# Mutations in a nanobody against a Marinobacter DUF4087 protein

The binder covers a surface of a Marinobacter DUF4087 domain-containing protein where a helix bearing leucines and acidic side chains lies beside loops of mixed polar and hydrophobic character. The binder is a 113-residue nanobody. All structures and binding effects described here are computed, and none has been measured.

Target sequence: MTRFTLLLSLLLFQGCAIAKETRCGWLDNPSPGNYWLSDKDGTWIIARQGAEQAEGVELLTPQRETDFVNMNYGYGYSCACIRVEANHDTQLIEKIYKYKQLSLEQCLDDDSIKKRNIRLRSPGERN

Starting nanobody: DVQLQASGGGSVQAGGSLRLSCVASQNITDNTILGWYRQVPGSQRERVALIVGSNALYAGSVEGRFTISRDNAKNSIYLQMNNLKPEDSAVYYCRAIGGRNYWGQGTQVTVSS

Predicted starting complex, target first:
């Protein structure tokens, strides 16, 4: 018991479970408080209204209108890279450190992601 | 495979209009991203317009002058080009993105001053 508890405490103090990574793909903001990123590995939930909320979601403001598809009164999607901490078991984005808007073509021309992510969807909707 | 056939190009004086058409060999849907791109020899192909469902997006240089539209029943994409300028001269390519990227063969637009 004591040895097992000590080992578990050491793991928790190291914080090695979540490393920073850069993820690039379709960044969707279809409605207030809802954000996700869709890339080659699937859909990563950034925020759901009334539920999950990544730290730094306020950084996700479109930088160029010519690279943002406005689907509904300022809500829509773009191509982006974000520097994040993510939980790979749940595919939740927990924290955002940096945000860079890409050209739409950087996602449109990427064969690994183009099938997944043109439509705006709430997290958990079927593709 | 989807085949795209572009047409409607030609020569016109500055201030004139042209309407480009592109017909897909298979059904297009609201999930299909459709677009027009253009290329001048020696330059990279550049985006002119995209349409997703009924939502259109334009390059700044053509906004207010060009209109992209789609007719899913006819498997067709259009580009209405008004108030044409010599810098609009290029080969225009239609594009369809669904499961794969498809490009038309291109149609030449030449605008003389």

Residues are numbered sequentially along each chain, not by an antibody scheme. At the start, the binder's framework Tyr37 hydrogen-bonds to target Glu105, while framework Arg47 forms salt bridges with target Asp67 and Glu105. The binder's CDR3 loop meets target Leu108 and Asp109. Each variant is made from the best design so far, the incumbent, and compared with it. Mutated residues always belong to the binder.

## L50S, N55V and G98W

In CDR2, Leu50 grazes target Leu104 and Leu108, and Asn55 grazes target Asn70 and Met71. Gly98 in CDR3 has no stable contact. Following these mutations, the binder is predicted to bind far less tightly, so the starting design stays.

The variant cannot be placed reliably on the target. It loses a hydrophobic side chain, loses an amide and gains a bulky ring all at once, so the cause is unresolved.

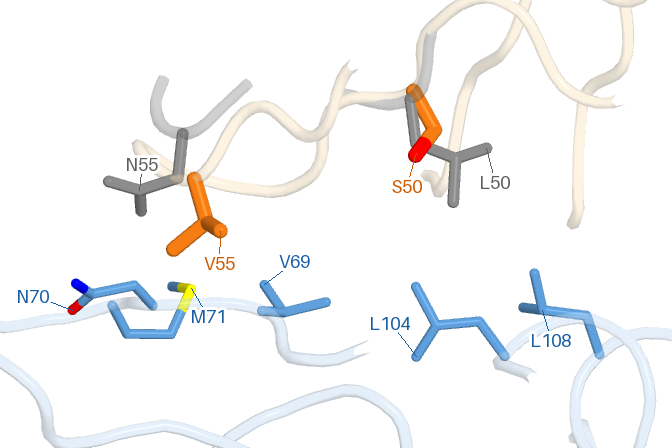
N55V and L50S are laid onto the earlier pose near target Asn70, Met71, Leu104 and Leu108, with old side chains gray, new ones orange and target residues blue. The close-ups each come from a single predicted structure, whose polar contacts are dashed; the text counts only contacts that most of the models share.

## V52I

Val52 in CDR2 just reaches target Met71, Tyr77 and Ile118. Predicted binding after V52I is better than that of the incumbent, and the mutation is carried forward.

The pose shifts, and Ile52 packs against target Val69. The extra carbon probably lets the side chain reach this hydrophobic neighbor.

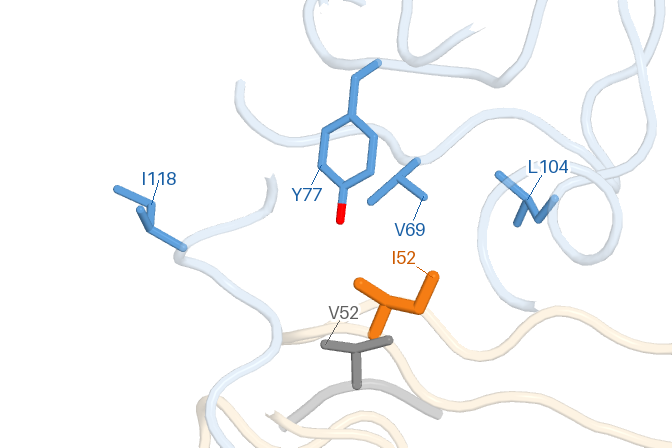
V52I is shown with target Val69, Tyr77, Leu104 and Ile118.

## R95H

Arg95 in CDR3 forms a salt bridge with Asp109 on the target helix. For R95H, the model expects binding to fall sharply, and arginine stays.

No dependable pose emerges. Histidine is shorter and mostly uncharged at neutral pH, so it probably cannot maintain the ion pair.

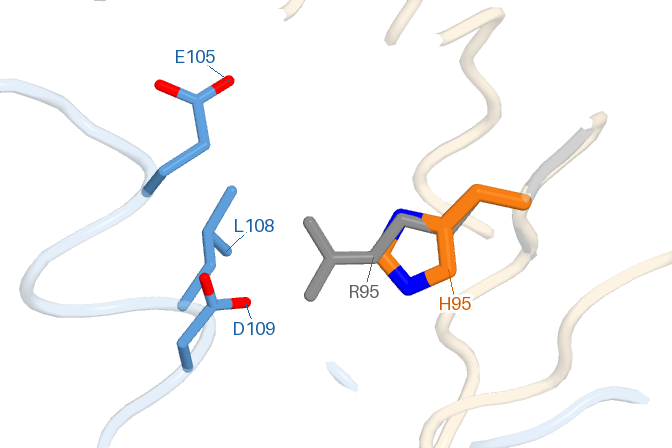
R95H is laid onto the earlier pose beside target Glu105, Leu108 and Asp109.

## Q26L, G98A and G99I

Gln26 in CDR1 and Gly98 and Gly99 in CDR3 make no lasting contact with the target. This variant should bind more tightly in the model, and it becomes the incumbent.

In a shifted pose, Leu26 and Ala98 rest against target Leu120, Ile99 against target Arg119, and binder Ile52 against target Tyr77. Added nonpolar surface may help, as may a CDR3 stiffened by losing glycines, but no single mutation can take the credit.

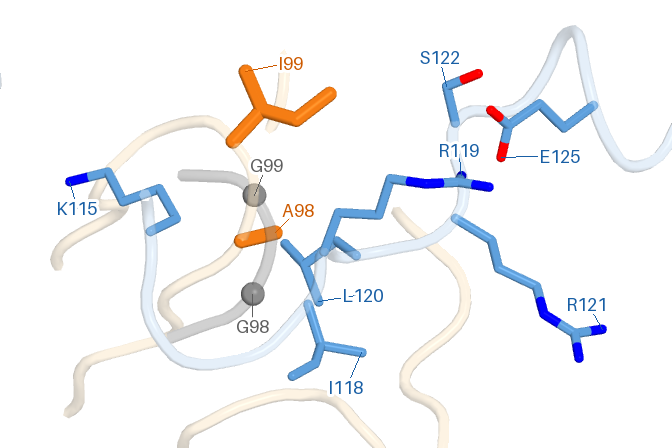
G98A and G99I are shown with target Ile118, Arg119, Leu120 and their neighbors.

## N27H

Asn27 in CDR1 brushes target Leu120 and Arg121. Following N27H, the binder is predicted to bind about as tightly as the incumbent, which is retained.

His27 has no persistent contact, while the backbone of binder Ala98 gains a hydrogen bond to target Asn117. Position 27 appears peripheral.

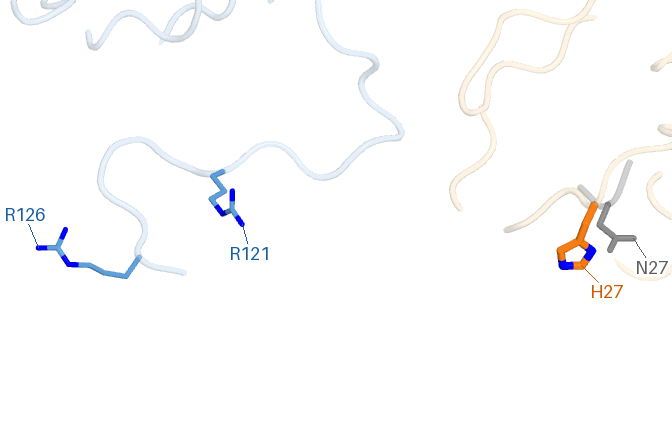
N27H is shown with target Arg121 and Arg126.

## L57F

Leu57 in CDR2 lightly touches target Glu65, Thr66, Phe68 and Leu104. Computed binding after L57F is worse than that of the incumbent, so leucine stays.

Phe57 packs against target Thr66, Phe68, Val69 and Leu104, but binder Ile52 loses its packing with target Tyr77. The larger ring may gain its own contacts at the expense of the fit elsewhere in CDR2.

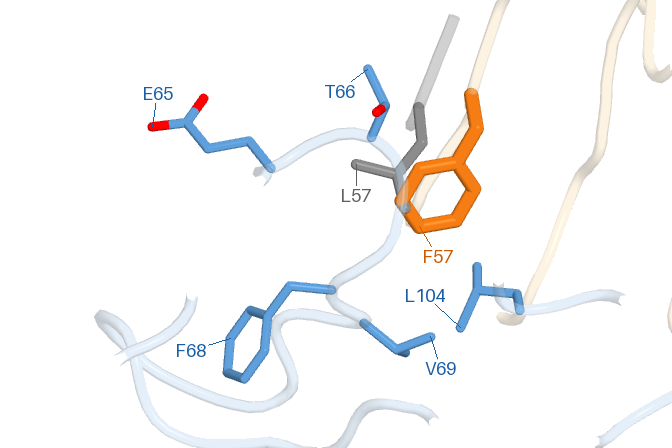
L57F is shown with target Glu65, Thr66, Phe68, Val69 and Leu104.

## G53D

Gly53 in CDR2 has no consistent partner on the target. For G53D, the model expects binding to rise, and the mutation joins the incumbent.

Asp53 lies against target Met71 and Tyr77 and hydrogen-bonds to the tyrosine, a suitable donor for a carboxylate. As the pose shifts, binder Ile52 meets target Arg116, binder Ile97 meets target Lys115, and the backbone of binder Ala98 hydrogen-bonds to target Asn117. The gain may reflect both the direct contacts and this reseating.

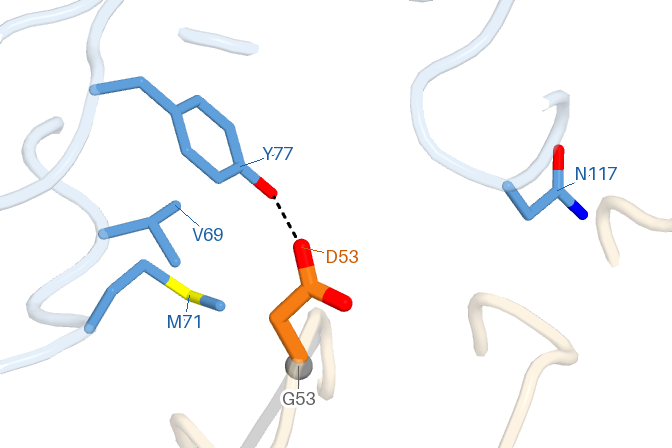
G53D is shown with target Val69, Met71, Tyr77 and Asn117.

## L57G

Leu57 now skims target Glu65, Thr66, Phe68, Val69 and Leu104. By prediction, the L57G variant should bind far less tightly than the incumbent, and it is dropped.

Gly57 makes no stable contact. Binder Arg47 gains packing with target Leu104, but binder Leu50 loses it, and binder Asn55 loses its hydrogen bond and packing with target Asn70. Despite its light contacts, the leucine seems to support its neighbors, and glycine may also loosen the backbone.

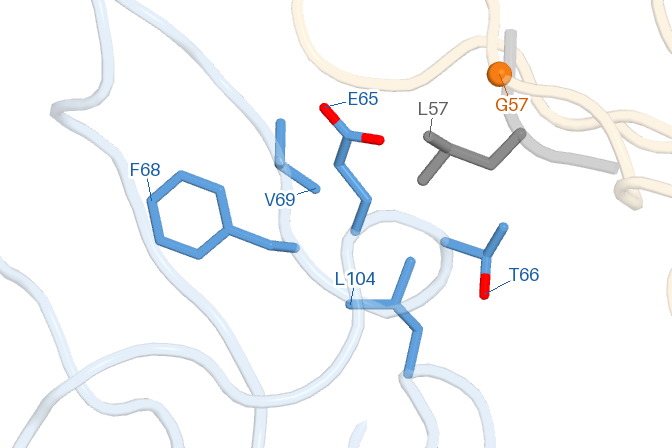
L57G is shown with target Glu65, Thr66, Phe68, Val69 and Leu104.

## A98T

Ala98 in CDR3 hydrogen-bonds through its backbone to target Asn117. Following A98T, the binder is expected to bind about as tightly as the incumbent, and alanine is kept.

Thr98 makes the same backbone bond, and its larger side chain apparently adds nothing useful.

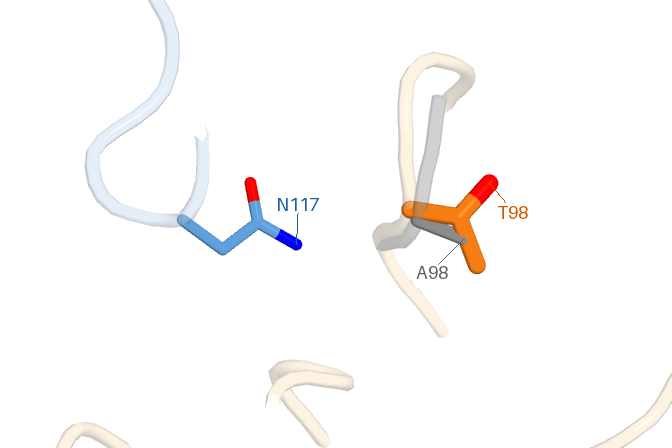
A98T is shown with target Asn117.

## N55S

Asn55 in CDR2 packs against target Val69 and Asn70 and hydrogen-bonds to the latter's backbone. Modelled binding after N55S is worse than that of the incumbent, which stands.

Ser55 only grazes these residues. Serine is polar but probably too short to reach the target backbone.

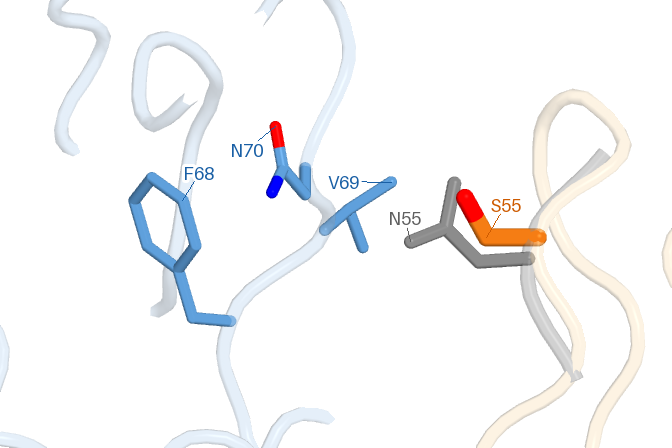
N55S is shown with target Phe68, Val69 and Asn70.

## N55M

This mutation replaces Asn55, the partner of target Val69 and Asn70, with a longer, flexible side chain. For N55M, the model expects binding to fall steeply, and the variant is set aside.

Its placement on the target is uncertain. Methionine cannot reproduce the amide's hydrogen bond, and its length may crowd the target loop.

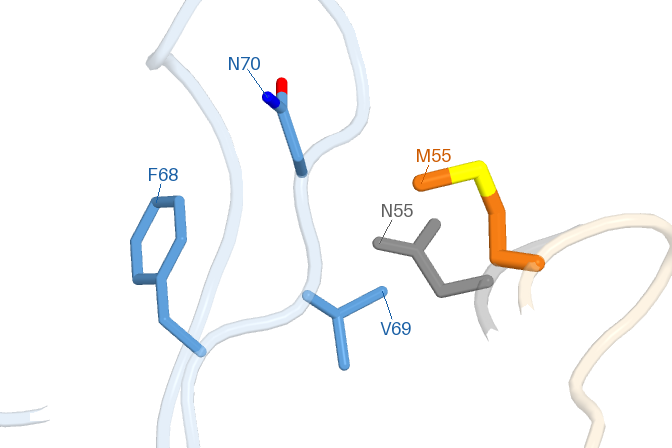
N55M is laid onto the earlier pose beside target Phe68, Val69 and Asn70.

## N55L

Leucine roughly matches the shape of Asn55, which sits against target Val69 and Asn70. The N55L variant should bind far less tightly according to the model, so asparagine remains.

Again there is no reliable pose. Since a similar shape does not suffice, the hydrogen-bonding amide is probably what matters.

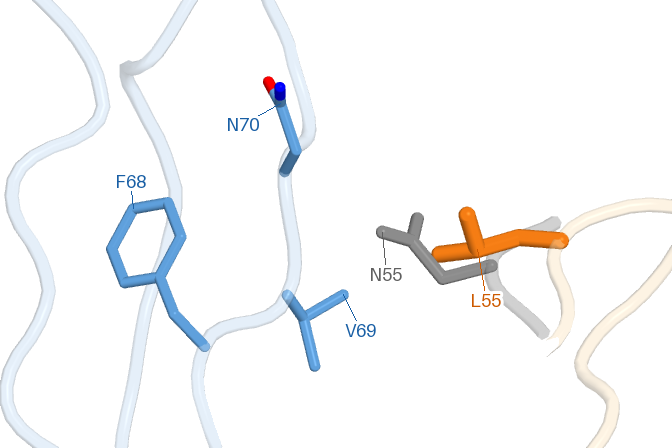
N55L is laid onto the earlier pose beside target Phe68, Val69 and Asn70.

## N31S

Asn31 in CDR1 shares hydrogen bonds with target Asn117 that involve the backbone of each. Following N31S, the binder is predicted to bind about as well as the incumbent, and the mutation is not adopted.

Ser31 keeps only a glancing contact with target Asn117. The lost bonds seem to contribute little, perhaps because water can replace them.

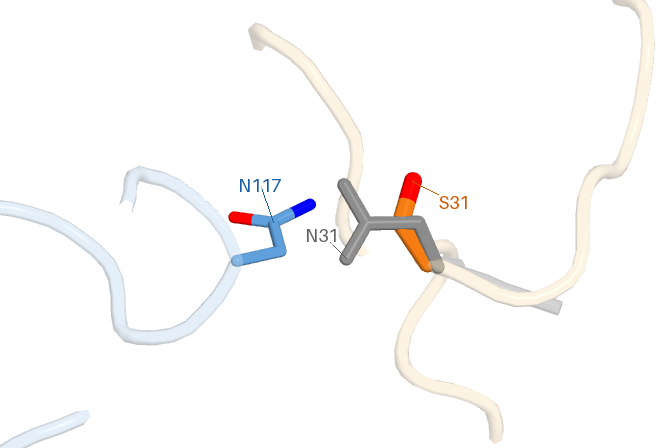
N31S is shown with target Asn117.

## I33T, D53N and N55S

Ile33 in CDR1 packs against target Asn117, Asp53 engages target Met71 and Tyr77, and Asn55 holds target Val69 and Asn70. Predicted binding after these mutations is far worse than that of the incumbent, and none is kept.

The pose shifts. Asn53 preserves the aspartate's contacts, but Thr33 merely brushes target Ile118, and Ser55 barely reaches target Asn70. Binder Asn31 loses its backbone bond to target Asn117, and binder Leu50 and Ile52 lose packing with target Leu104 and Arg116, respectively. N55S is unfavorable alone, and the larger drop here suggests a further cost from one or both of the other mutations.

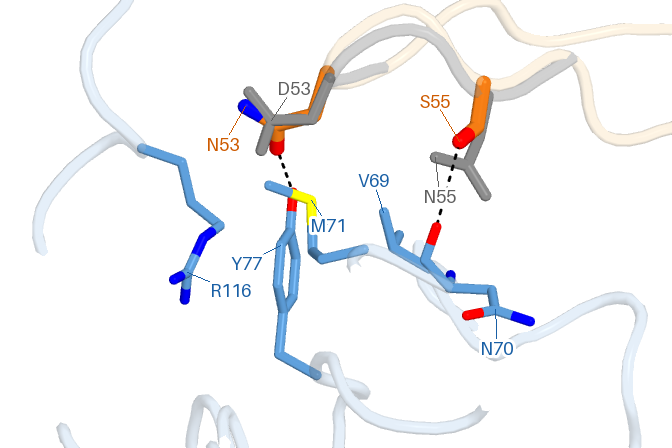
D53N and N55S are shown near target Asn70, Met71 and Tyr77, with the old binder laid onto the new pose.

## I33F, L50Y and I97L

Ile33 rests against target Asn117, and Leu50 against target Leu104 and Leu108. Ile97 in CDR3 contacts target Leu108 and Lys115, and its backbone hydrogen-bonds to target Asn117. For this combination, the model expects binding to fall greatly, leaving the incumbent in place.

The model finds no convincing pose. The aromatic rings may overfill spaces suited to aliphatic side chains, although none of these mutations is tested alone.

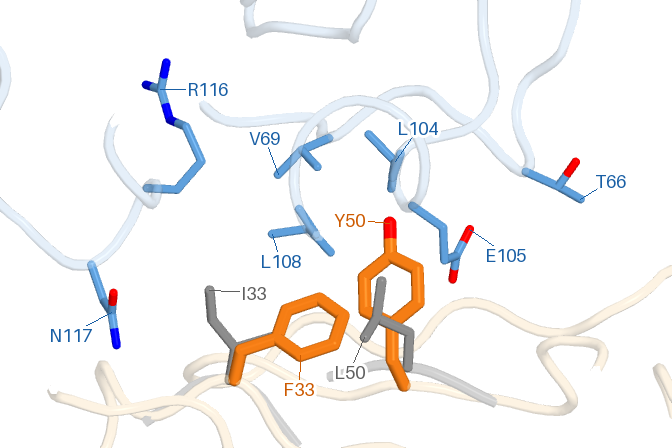
L50Y and I33F are laid onto the earlier pose near target Leu104, Leu108 and Asn117.

## I52Y

Ile52 sits among target Val69, Tyr77 and Arg116. The I52Y variant is expected to bind far less tightly than the incumbent, so isoleucine stays.

Its contacts cannot be assigned with confidence. A site that prefers isoleucine to valine may still lack room for a rigid ring with a polar tip.

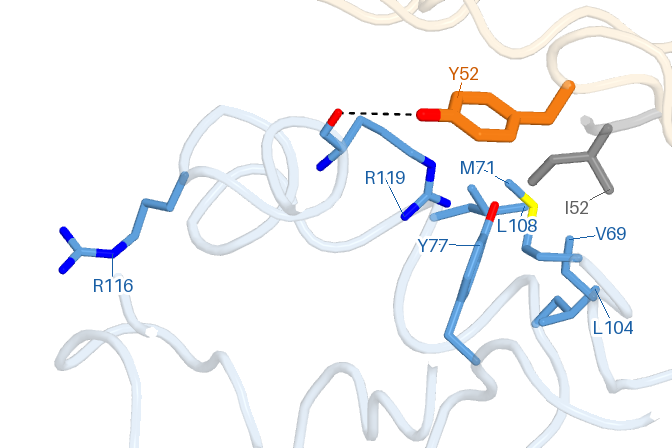
I52Y is shown with target Val69, Met71, Tyr77 and Arg116.

## A98V

This mutation adds a branched, nonpolar side chain at Ala98, whose backbone bonds to target Asn117. Following A98V, the binder is predicted to bind much less tightly, and the incumbent is unchanged.

No trustworthy pose results. Threonine has nearly the same shape and is tolerated, so bulk alone is an unlikely cause, and the contacts do not explain the difference.

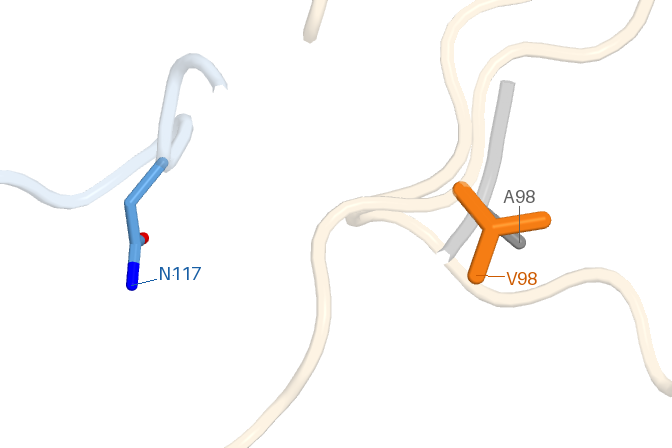
A98V is shown with target Asn117.

## N31H, N55M and R95F

Asn31 hydrogen-bonds to target Asn117, Asn55 bonds to the backbone of target Asn70, and Arg95 pairs with target Asp109. Computed binding after these mutations is far worse than that of the incumbent, and the variant is discarded.

The model cannot settle on a pose. N55M alone causes a large predicted loss, and phenylalanine cannot form the salt bridge, so nothing can be concluded about N31H.

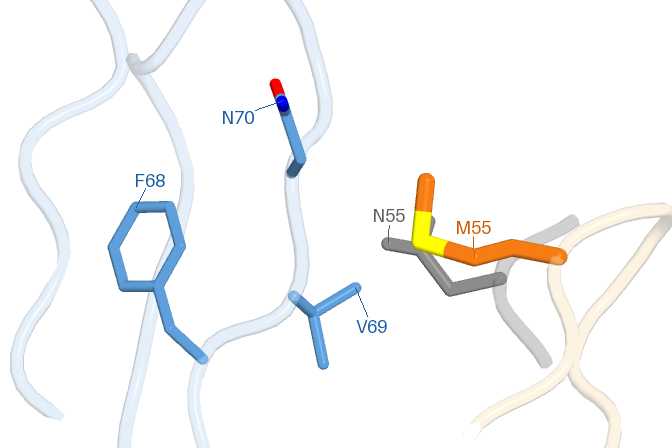
N55M is laid onto the earlier pose beside target Phe68, Val69 and Asn70.

## L57E

Leu57 lies loosely against target Glu65, Thr66, Phe68, Val69 and Leu104. For L57E, the model expects binding to fall sharply, and leucine is retained.

The variant has no well-defined pose. A carboxylate probably suits neither the hydrophobic residues here nor the like charge of target Glu65.

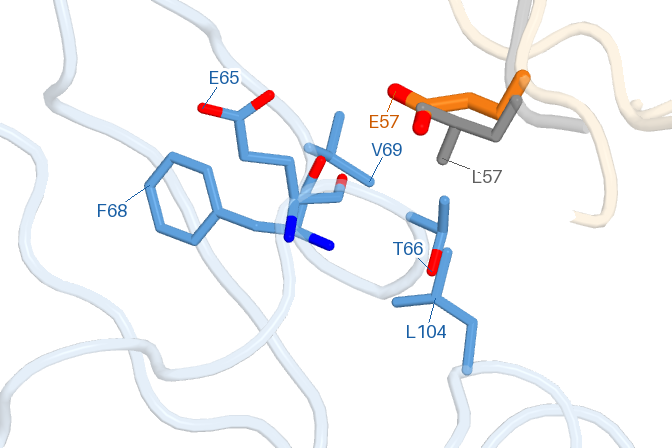
L57E is laid onto the earlier pose near target Glu65, Phe68, Val69 and Leu104.

## The design with Q26L, V52I, G53D, G98A and G99I

The best design overall is the incumbent established by G53D. It is predicted to bind far better than the starting nanobody, and its interface is modelled with confidence.

Final nanobody: DVQLQASGGGSVQAGGSLRLSCVASLNITDNTILGWYRQVPGSQRERVALIIDSNALYAGSVEGRFTISRDNAKNSIYLQMNNLKPEDSAVYYCRAIAIRNYWGQGTQVTVSS

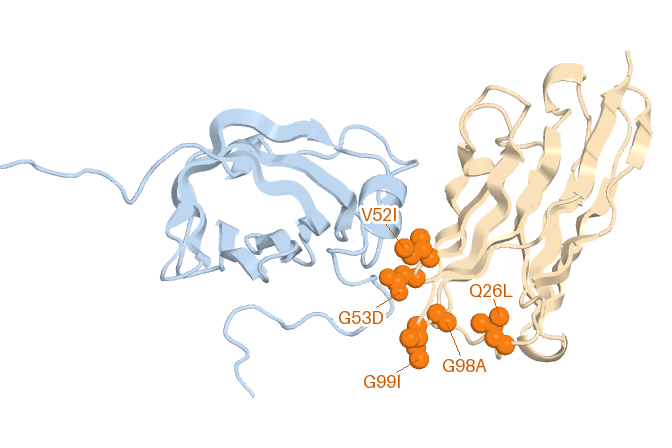
The whole final complex is shown with the target pale blue, the binder pale orange and the side chains that differ from the start as orange spheres.

## What the target wants from a binder

At the target helix, the predictions favor positive charge beside aliphatic packing. Binder Arg95 pairs with target Asp109, and binder Leu50 and Ile97 cover the helix's leucines. Binder Tyr37 and Arg47 engage target Glu105, although neither is tested by mutation.

Around target Val69, Asn70, Met71 and Tyr77, they favor a closely fitted CDR2: isoleucine at 52 for packing, aspartate at 53 to bond with the tyrosine, asparagine at 55 to reach the target backbone, and leucine at 57, apparently as support. Target Asn117 is held largely by the binder's backbone, including that of Ile97 and Ala98. Binder Leu26, Ala98 and Ile99 are favored as a group, while positions 27 and 31 tolerate the single mutations tried.

In the binder, the predictions disfavor histidine at 95, tyrosine at 52, a shorter or nonpolar side chain at 55, valine at 98, and glycine, glutamate or phenylalanine at 57. They favor added contact that leaves the neighboring packing and hydrogen bonds intact.